The starting design was an antibody Fv, modelled against a patch of helix, strand and loop on the arsenate-mycothiol transferase ArsC1.

The target sequence was: MSTRPEVLFVCVHNAGRSQMAAALLRHHSLGRVVVRSAGSEPAEKVNPAAAQALAEWGLDITAEVPVKLATEDVEASDVVITMGCGDTCPVFPGKRYLDWQLDDPAGRPVDAVRPIRDEIDRRVRTLLAELLD

The starting design was: VH: QVQLVQSGAEVKKPGSSVKVSCKASGYTFKSALLEWVRQAPGQGLEWMGIISPFSGNTDYNQRFKGRVTITADESTSTAYMELSSLRSEDTAVYYCARRDGRRQTYLDLWGQGTLVTVSS VL: DIVMTQTPLSLSVTPGQPASISCRSSQSLLQSLGINYLHWYLQKPGQSPQLLIYEASNRASGVPDRFSGSGSGTDFTLKISRVEAEDVGVYYCMQSFQFPFTFGQGTKLEIK

A model of the two together, with the target as the first chain:
């Protein structure tokens, strides 16, 4: 079987939650998972507090550019994980859809973002174990 | 200023082990993956394995059958590759290389290489 | 393991003439949204390998535009539109589609 599971993380802005999840999954998986992220209403840049929270763990997302969710991204993915973007995600047969109920880091200082980062990391590690099983 | 600097050349006897270091500078050590590739004299390139300095996770080429161990020390921004039970066929230049942390598809930075000579 | 086959294994070129190197993989390197996990490296004499082309067709930073990559799936080509003396070395294709990552045998480019 293939081979490379394909995971899409979607939040509203593609600046905080989905960016943190994507970076964490990329690093934990050693590139064994194809990881994408997108936003229903993408921001102009990555959330600075989210970037700082990941930088405390040695991960750098400052060069990432938020992008608009496209139907093609959903269609290409094996697993689609929504993180507060509601009903904007098209549904295709044979795909696994998860909704991770996570606080929005937008406008929050870094000490409020750290718990969000920590929960994302826990969920990403669990997801990865399931994907590589 | 962004670079990977490896330890110096080594001469080893068959049956021993070698541990090659790779010190990263000019970038955040945990932000990228590090891989090891070797090249026997006059031969092509052979991938040995990979580590995430962030997670500590590794994966190895099965051709080495458990003889290779890759580690990372974040306090010194240094990765290590240890090859045990050395044979004359292990004579090679050993490279560490960085995989682009954002796209994670290709090797964008290489160390200078470390010659390991295995001779009786 | 994915086998990477390069042709030719050796190439002797008069300066200013074009050169072309083929790389074939034993299975497709194309990801579902059009990314090919195929890369080209150059190892100049006495040096470490350096990235030339990533994801089949994208030139790495600082690589002259006389280098181009093309192809998809299992068949890939590296072209040099006008070979220069500094282009001497061994060219490798590499797949990063699945572990273990593998390289082609190399193509040695020499100046005639």
């Amino acid at each position: 079987m293939s081979t490379r599971p394909e995971v899409l993380f979607v939040c509203v802005h593609n600046a905080g939650r989905s960016q943190m999840a994507a970076a964490l999954l990329r690093h934990h998986s050693l590139g064994r998972v194809v990881v994408r992220s997108a936003g229903s209403e993408p921001a102009e840049k990555v959330n600075p507090a989210a970037a700082q929270a990941l930088a405390e763990w040695g991960l750098d997302i400052t060069a990432e550019v938020p992008v608009k969710l496209a139907t093609e991204d959903v269609e290409a993915s094996d697993v689609v994980i929504t993180m507060g973007c509601g009903d904007t995600c098209p549904v295709f047969p044979g795909k696994r859809y998860l909704d991770w109920q996570l606080d929005d880091p937008a406008g929050r200082p870094v000490d409020a973002v750290r718990p969000i980062r920590d929960e994302i990391d826990r969920r990403v590690r669990t997801l990865l174990a399931e994907l590589l099983d | 200023q962004v670079q990977l600097v490896q330890s110096g050349a080594e001469v080893k006897k068959p049956g021993s082990s070698v541990k090659v270091s790779c010190k990263a500078s000019g970038y955040t050590f945990k932000s990228a993956l590090l891989e090891w590739v070797r090249q026997a004299p006059g031969q092509g390139l052979e991938w040995m394995g990979i580590i995430s300095p962030f997670s500590g996770n590794t994966d190895y080429n099965q051709r080495f059958k458990g003889r290779v161990t890759i580690t990372a020390d974040e306090s010194t921004s240094t990765a290590y590759m240890e090859l045990s039970s050395l044979r004359s066929e292990d004579t090679a230049v050993y490279y560490c290389a960085r995989r682009d942390g954002r796209r994670q598809t290709y090797l964008d930075l290489w160390g200078q290489g470390t010659l390991v000579t295995v001779s009786s | 393991d994915i086998v990477m086959t390069q042709t030719p294994l050796s190439l002797s070129v008069t300066p200013g003439q074009p050169a072309s190197i083929s790389c074939r993989s034993s299975q497709s390197l194309l990801q579902s949204l059009g990314i090919n996990y195929l890369h080209w490296y150059l190892q100049k004499p006495g040096q470490s390998p350096q990235l030339l082309i990533y994801e089949a067709s994208n030139r790495a930073s600082g690589v002259p535009d006389r280098f181009s990559g093309s192809g998809s799936g299992t068949d890939f080509t590296l072209k040099i539109s006008r070979v220069e003396a500094e282009d001497v070395g061994v060219y490798y294709c590499m797949q990063s589609f699945q572990f273990p990552f593998t390289f082609g045998q190399g193509t040695k480019l020499e100046i005639k």

Every structure and outcome here came from prediction, and no affinity was measured. Binder residues are marked heavy or light, and numbering runs sequentially along each chain.

Heavy Phe54 nestled among target Leu24, His27, His28, Trp57 and Leu59, while the first heavy-chain loop lay against target Gly58. Heavy Asn57 and Arg99 hydrogen-bonded to the target backbone, and heavy Asp59 formed a salt bridge with target Arg32. The light chain covered target Arg4, Glu6, Val34 and Arg36.

In trial 1, changing heavy serine 31 to leucine, heavy asparagine 57 to glutamate and heavy arginine 99 to lysine rendered the design a far weaker predicted binder than the parent, meaning the best design so far. The original residues had hydrogen-bonded to the backbone of target Gly58, His28 and Leu30, respectively. The variant could not be placed reliably, so its new contacts were unknown.

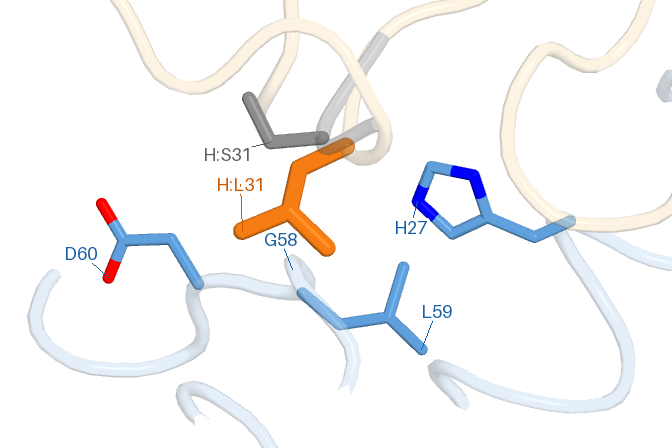
Heavy serine 31 to leucine is overlaid on the parent's pose near target Gly58 and Asp60, with the old side chain gray, the new one orange and target residues blue. The close-ups each come from a single predicted structure, whose polar contacts are dashed; some don't hold up in repeat predictions, and the text doesn't count them.

Trial 2 changed heavy arginine 99 to lysine, light serine 32 to aspartate and light serine 96 to lysine. If tested, it was expected to come out far behind the parent. Heavy Lys99 lost the bond to the backbone of target Leu30. Light Asp32 put a negative charge beside target Glu6, where serine had offered a hydrogen bond. Both changes plausibly hurt, despite a new salt bridge between heavy Arg103 and target Glu64.

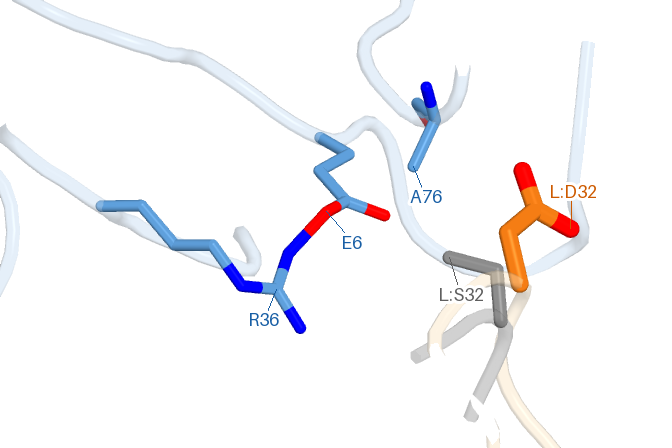
Light serine 32 to aspartate is shown with target Glu6, Arg36 and Ala76.

Edited in trial 3 from heavy phenylalanine 54 to isoleucine and light serine 32 to valine, the Fv was predicted to bind much less strongly. No dependable pose emerged. Isoleucine lacks the broad ring that had spanned the target's leucines, histidines and tryptophan, and valine lacks a hydroxyl for target Glu6, so either could have contributed.

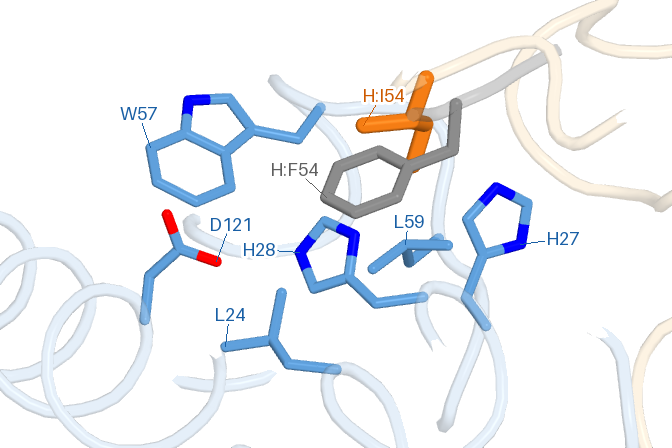
Heavy phenylalanine 54 to isoleucine is shown among target Leu24, His27, His28, Trp57 and Leu59.

Under trial 4's edits, heavy serine 31 to valine, light serine 32 to histidine and light phenylalanine 99 to lysine, computed affinity moved sharply downward. The pose was uncertain, but light Phe99 had rested against target Leu30 and Arg32, and a positive charge probably suited neither the hydrophobic leucine nor the positive arginine.

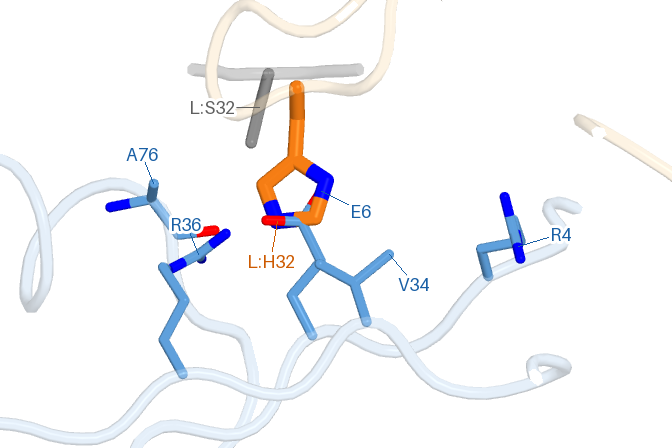
Light serine 32 to histidine is overlaid on the parent's pose near target Glu6, Val34 and Arg36.

In trial 5, heavy serine 31 to leucine with light glutamine 31 to asparagine seemed highly unfavorable to predicted binding. Leucine may have crowded the close backbone approach to target Gly58, or the shorter asparagine may have fallen short of target Val34. Without a trustworthy pose, both remained guesses.

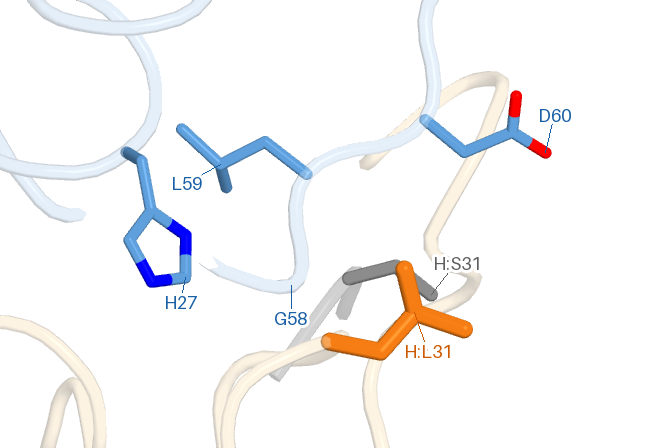
Heavy serine 31 to leucine appears beside target His27, Gly58, Leu59 and Asp60.

In trial 6, heavy lysine 30 to leucine and heavy serine 31 to asparagine rendered the binder more potent in the prediction, and this became the parent. Heavy Leu30 lay against target Gly58, as lysine had. Heavy Asn31 traded serine's backbone bond with target Gly58 for packing against target Leu59 and Asp60 and a hydrogen bond to the latter's backbone. A compact amide appeared to suit this loop's exposed backbone, although the two edits were never separated.

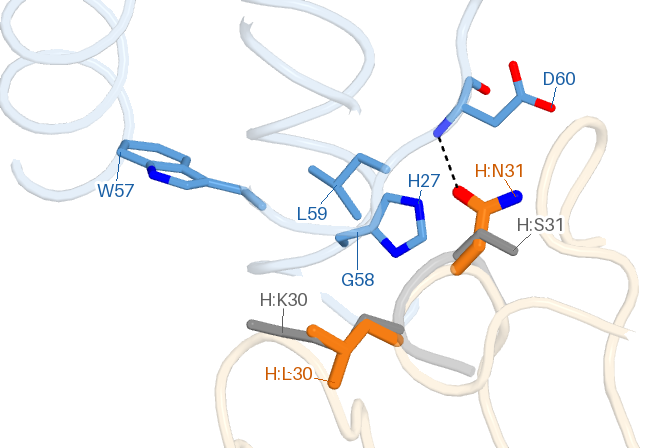
Heavy serine 31 to asparagine and heavy lysine 30 to leucine are shown with target Gly58, Leu59 and Asp60.

Trial 7 changed heavy threonine 28 to asparagine, heavy glycine 101 to proline and light tyrosine 37 to proline. It was expected to come out ahead of the parent in a test, and all three edits were carried forward. Heavy Asn28 still touched target Gly58, heavy Pro101 made no lasting contact, and light Pro37 only grazed target Arg4, where tyrosine had packed. Light Gln31 gained a hydrogen bond to that arginine, while heavy Arg102 lost a salt bridge with target Glu64. These mixed changes did not clearly explain the gain.

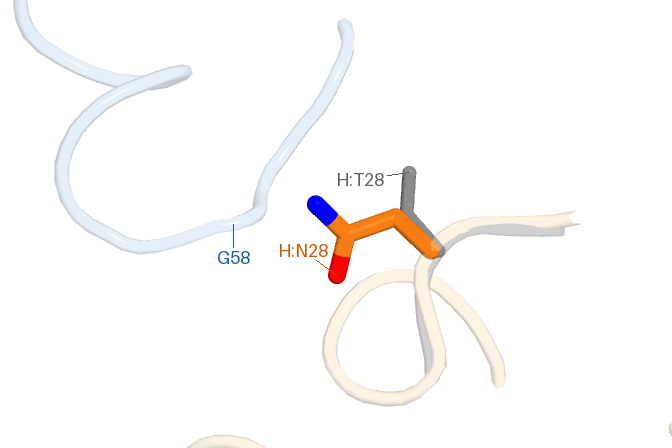
Heavy threonine 28 to asparagine is shown beside target Gly58.

With trial 8's edits, heavy asparagine 28 to threonine, heavy leucine 33 to tyrosine and light phenylalanine 97 to leucine, the Fv was predicted to bind far less strongly. Heavy Thr28 met target Asp60 instead of Gly58, and light Leu97 kept the backbone bond to target Arg4. Heavy Tyr33 retained leucine's packing and added hydrogen bonds to the backbone of target Arg26, Leu30 and Gly31. The contacts looked richer and did not account for the loss.

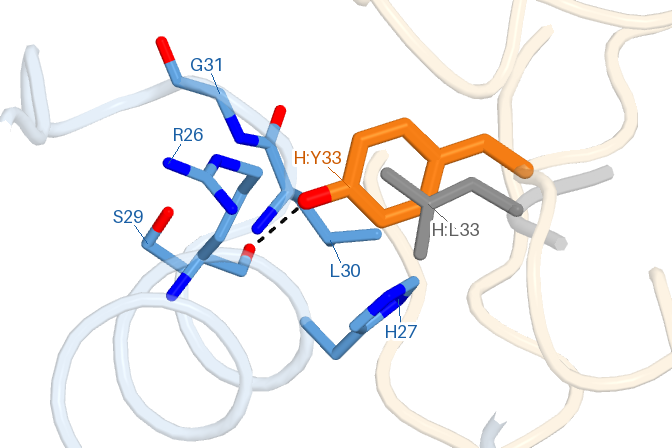
Heavy leucine 33 to tyrosine appears with target Arg26, His27, Leu30 and Gly31.

Under trial 9's edits, heavy proline 101 to glycine, heavy arginine 102 to glutamine and light proline 37 to tyrosine, modelled affinity moved upward, giving a new parent. Both prolines had reverted, and light Tyr37 again packed against target Arg4. Where heavy Arg102 had touched target Ala63, glutamine settled against target Ala23, Arg26 and His27 and hydrogen-bonded to target Glu64. A neutral amide probably fitted more easily beside that helix's arginine, though the reversions may also have helped. Heavy Asn28 gained a bond to the backbone of target Gly58.

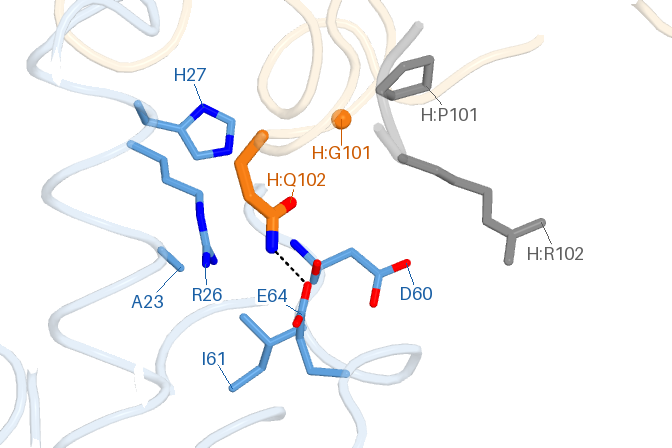
Heavy arginine 102 to glutamine and heavy proline 101 to glycine are shown near target Ala23, Arg26, His27 and Glu64, with the old binder overlaid on the new pose.

In trial 10, heavy asparagine 31 to arginine with heavy arginine 103 to asparagine seemed strongly unfavorable to computed binding. In the parent, heavy Asn31 bonded to target His27 and the backbone of target Asp60, and heavy Arg103 formed a salt bridge with target Glu64. The variant had no reliable pose, but it had given up both the compact amide and the charge behind that bridge.

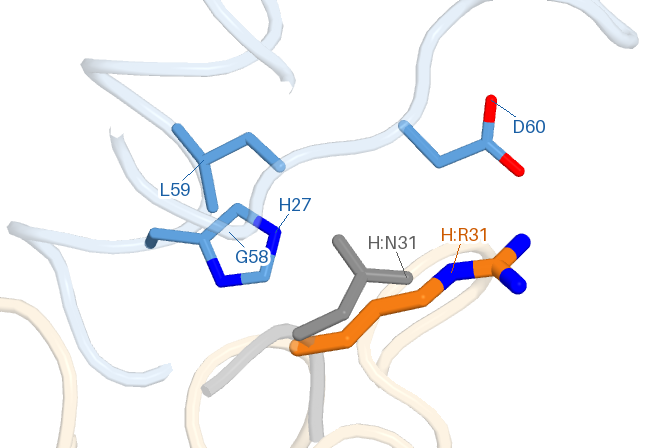
Heavy asparagine 31 to arginine is shown with target His27, Leu59 and Asp60.

In trial 11, heavy asparagine 31 to tyrosine and heavy arginine 103 to tyrosine rendered the modelled binder far less potent. Its placement was again unresolved. One ring may have been too bulky for the loop around target Asp60, and the other could not replace a salt bridge to target Glu64.

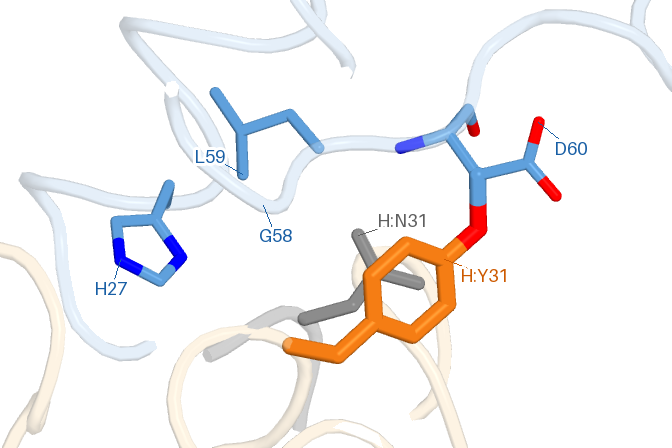
Heavy asparagine 31 to tyrosine appears beside target His27, Leu59 and Asp60.

Trial 12 changed heavy asparagine 31 to serine, heavy glutamine 102 to arginine and light phenylalanine 97 to leucine. If tested, it was expected to trail the parent by a wide margin. Heavy Ser31 returned to target Gly58 and let go of target Asp60. Heavy Arg102 lost glutamine's packing along the helix, and target Glu64 lost both its hydrogen bond and its salt bridge. This pointed to the value of the two amides, although light Leu97, which kept its backbone bond, could have shared the blame.

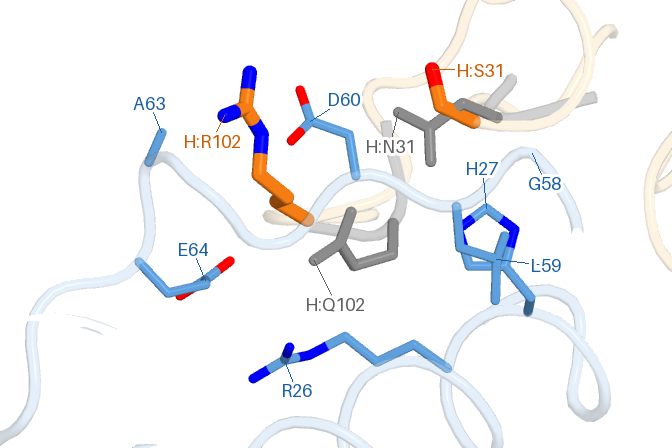
Heavy glutamine 102 to arginine and heavy asparagine 31 to serine are shown with target Arg26, His27, Gly58, Asp60 and Glu64.

Edited in trial 13 from heavy leucine 30 to phenylalanine, heavy arginine 103 to lysine and light phenylalanine 97 to threonine, the Fv was predicted to bind less strongly. Heavy Phe30 still covered target Gly58, and heavy Lys103 preserved the salt bridge, perhaps limiting the damage. However, light Thr97 lost the backbone bond to target Arg4, and heavy Gln102 lost its bond to target Glu64.

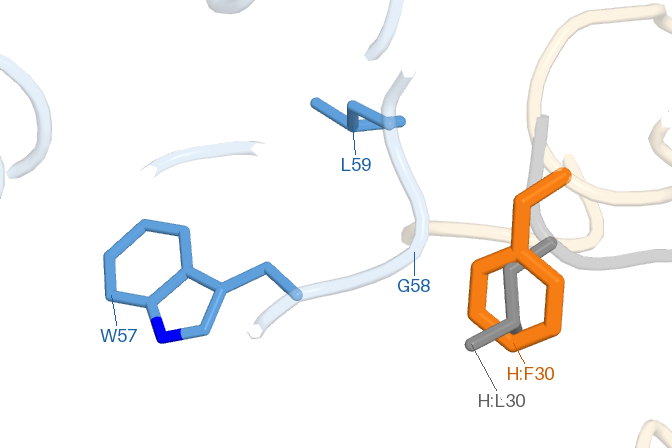
Heavy leucine 30 to phenylalanine appears with target Trp57, Gly58 and Leu59.

Under trial 14's edits, heavy phenylalanine 54 to valine, heavy aspartate 59 to glutamine and light serine 96 to glutamine, predicted affinity fell steeply. No convincing pose was found. Valine was probably too small to replace the ring, and heavy Gln59 had no charge to pair with target Arg32. The fate of light Ser96's backbone bond to target Arg4 was unknown.

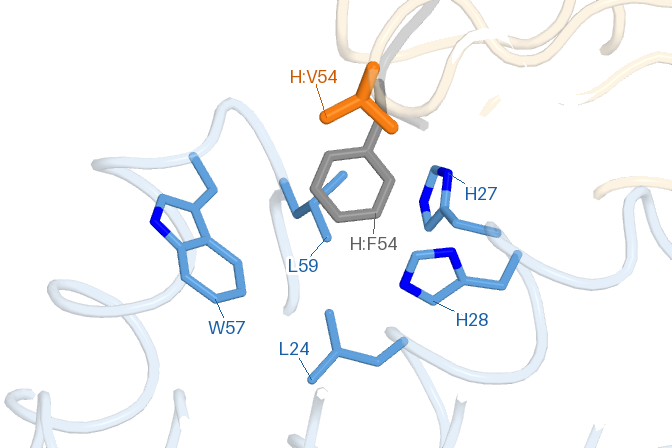
Heavy phenylalanine 54 to valine is overlaid on the parent's pose among target Leu24, His27, His28, Trp57 and Leu59.

In trial 15, heavy asparagine 31 to arginine, heavy arginine 99 to histidine and light leucine 33 to arginine seemed very unfavorable to modelled binding. The complex was too uncertain to read. Besides the missing amide, histidine may not have reached the backbone of target Leu30, and light Arg33 risked repulsion from target Arg36, against which leucine had rested.

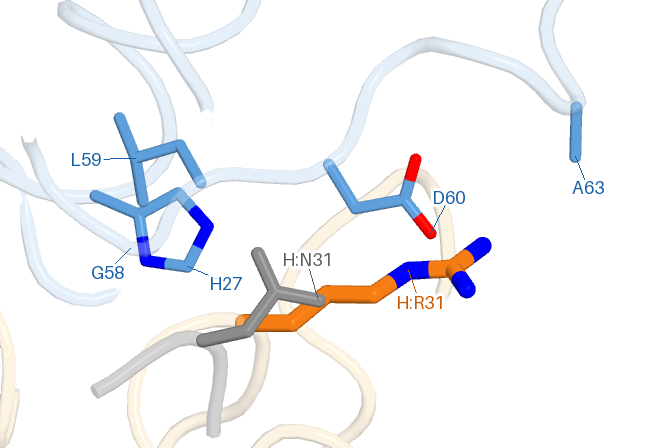
Heavy asparagine 31 to arginine is shown near target His27, Asp60 and Ala63.

In trial 16, heavy leucine 30 to phenylalanine, heavy asparagine 31 to glycine and heavy phenylalanine 54 to glutamine rendered the design a much weaker predicted binder. Heavy Phe30 shifted from target Gly58 to Trp57, and heavy Gly31 made only a backbone bond to target Gly58. Heavy Gln54 touched target His27 but left the rest of the ring's patch, and heavy Gln102 lost its bond to target Glu64. The thinner packing was a likely cause.

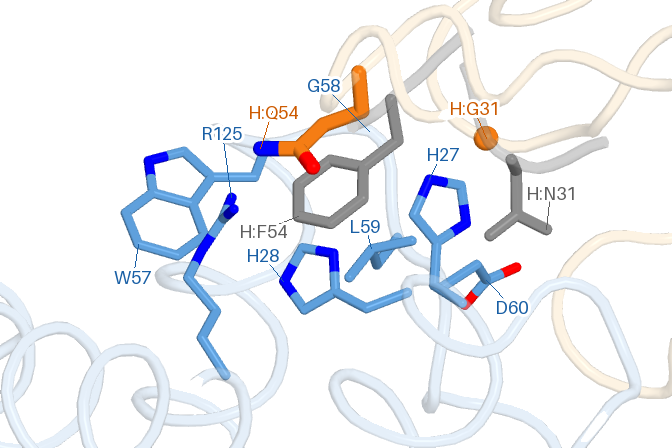
Heavy phenylalanine 54 to glutamine and heavy asparagine 31 to glycine appear with target His27, Trp57, Gly58 and Asp60.

The best design overall came from trial 9, with a confidently modelled interface and predicted binding far better than the start. It kept four edits, all in the heavy chain: threonine 28 to asparagine, lysine 30 to leucine, serine 31 to asparagine and arginine 102 to glutamine.

Its sequence was: VH: QVQLVQSGAEVKKPGSSVKVSCKASGYNFLNALLEWVRQAPGQGLEWMGIISPFSGNTDYNQRFKGRVTITADESTSTAYMELSSLRSEDTAVYYCARRDGQRQTYLDLWGQGTLVTVSS VL: DIVMTQTPLSLSVTPGQPASISCRSSQSLLQSLGINYLHWYLQKPGQSPQLLIYEASNRASGVPDRFSGSGSGTDFTLKISRVEAEDVGVYYCMQSFQFPFTFGQGTKLEIK

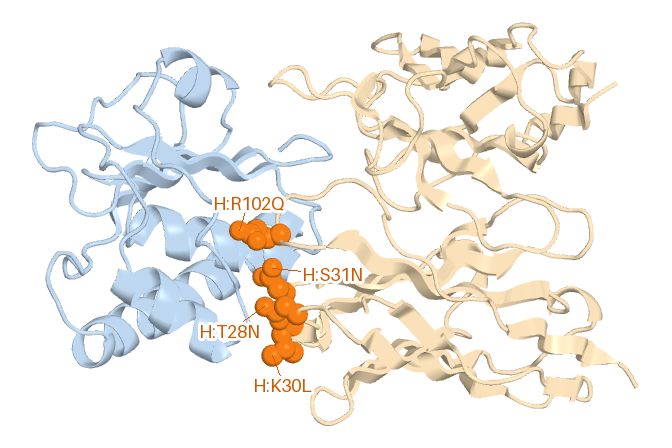
The whole final complex is shown with the target pale blue, the binder pale orange and the side chains that differ from the start as orange spheres.

So what did this target want? Edits always came in groups, so each preference was an inference. The predictions favored an aromatic ring at heavy 54 for the patch around target Trp57. For the target loop from Gly58 to Asp60, they favored asparagines at heavy 28 and 31 with leucine at heavy 30. Near target Arg26 and Glu64, they favored a neutral amide at heavy 102 beside a positive charge at heavy 103. They also favored keeping heavy Arg99 for the backbone of target Leu30, heavy Asp59 and light Phe99 for target Arg32, light Ser32 for target Glu6, and light Phe97 by target Arg4.

The predictions went against designs with smaller, nonaromatic residues at heavy 54, bulky or hydrophobic ones at heavy 31, or like charges facing target Glu6, Arg32 or Arg36. Extra hydrogen bonds alone were no guarantee: the favored design added its polar contacts while keeping the aromatic packing intact.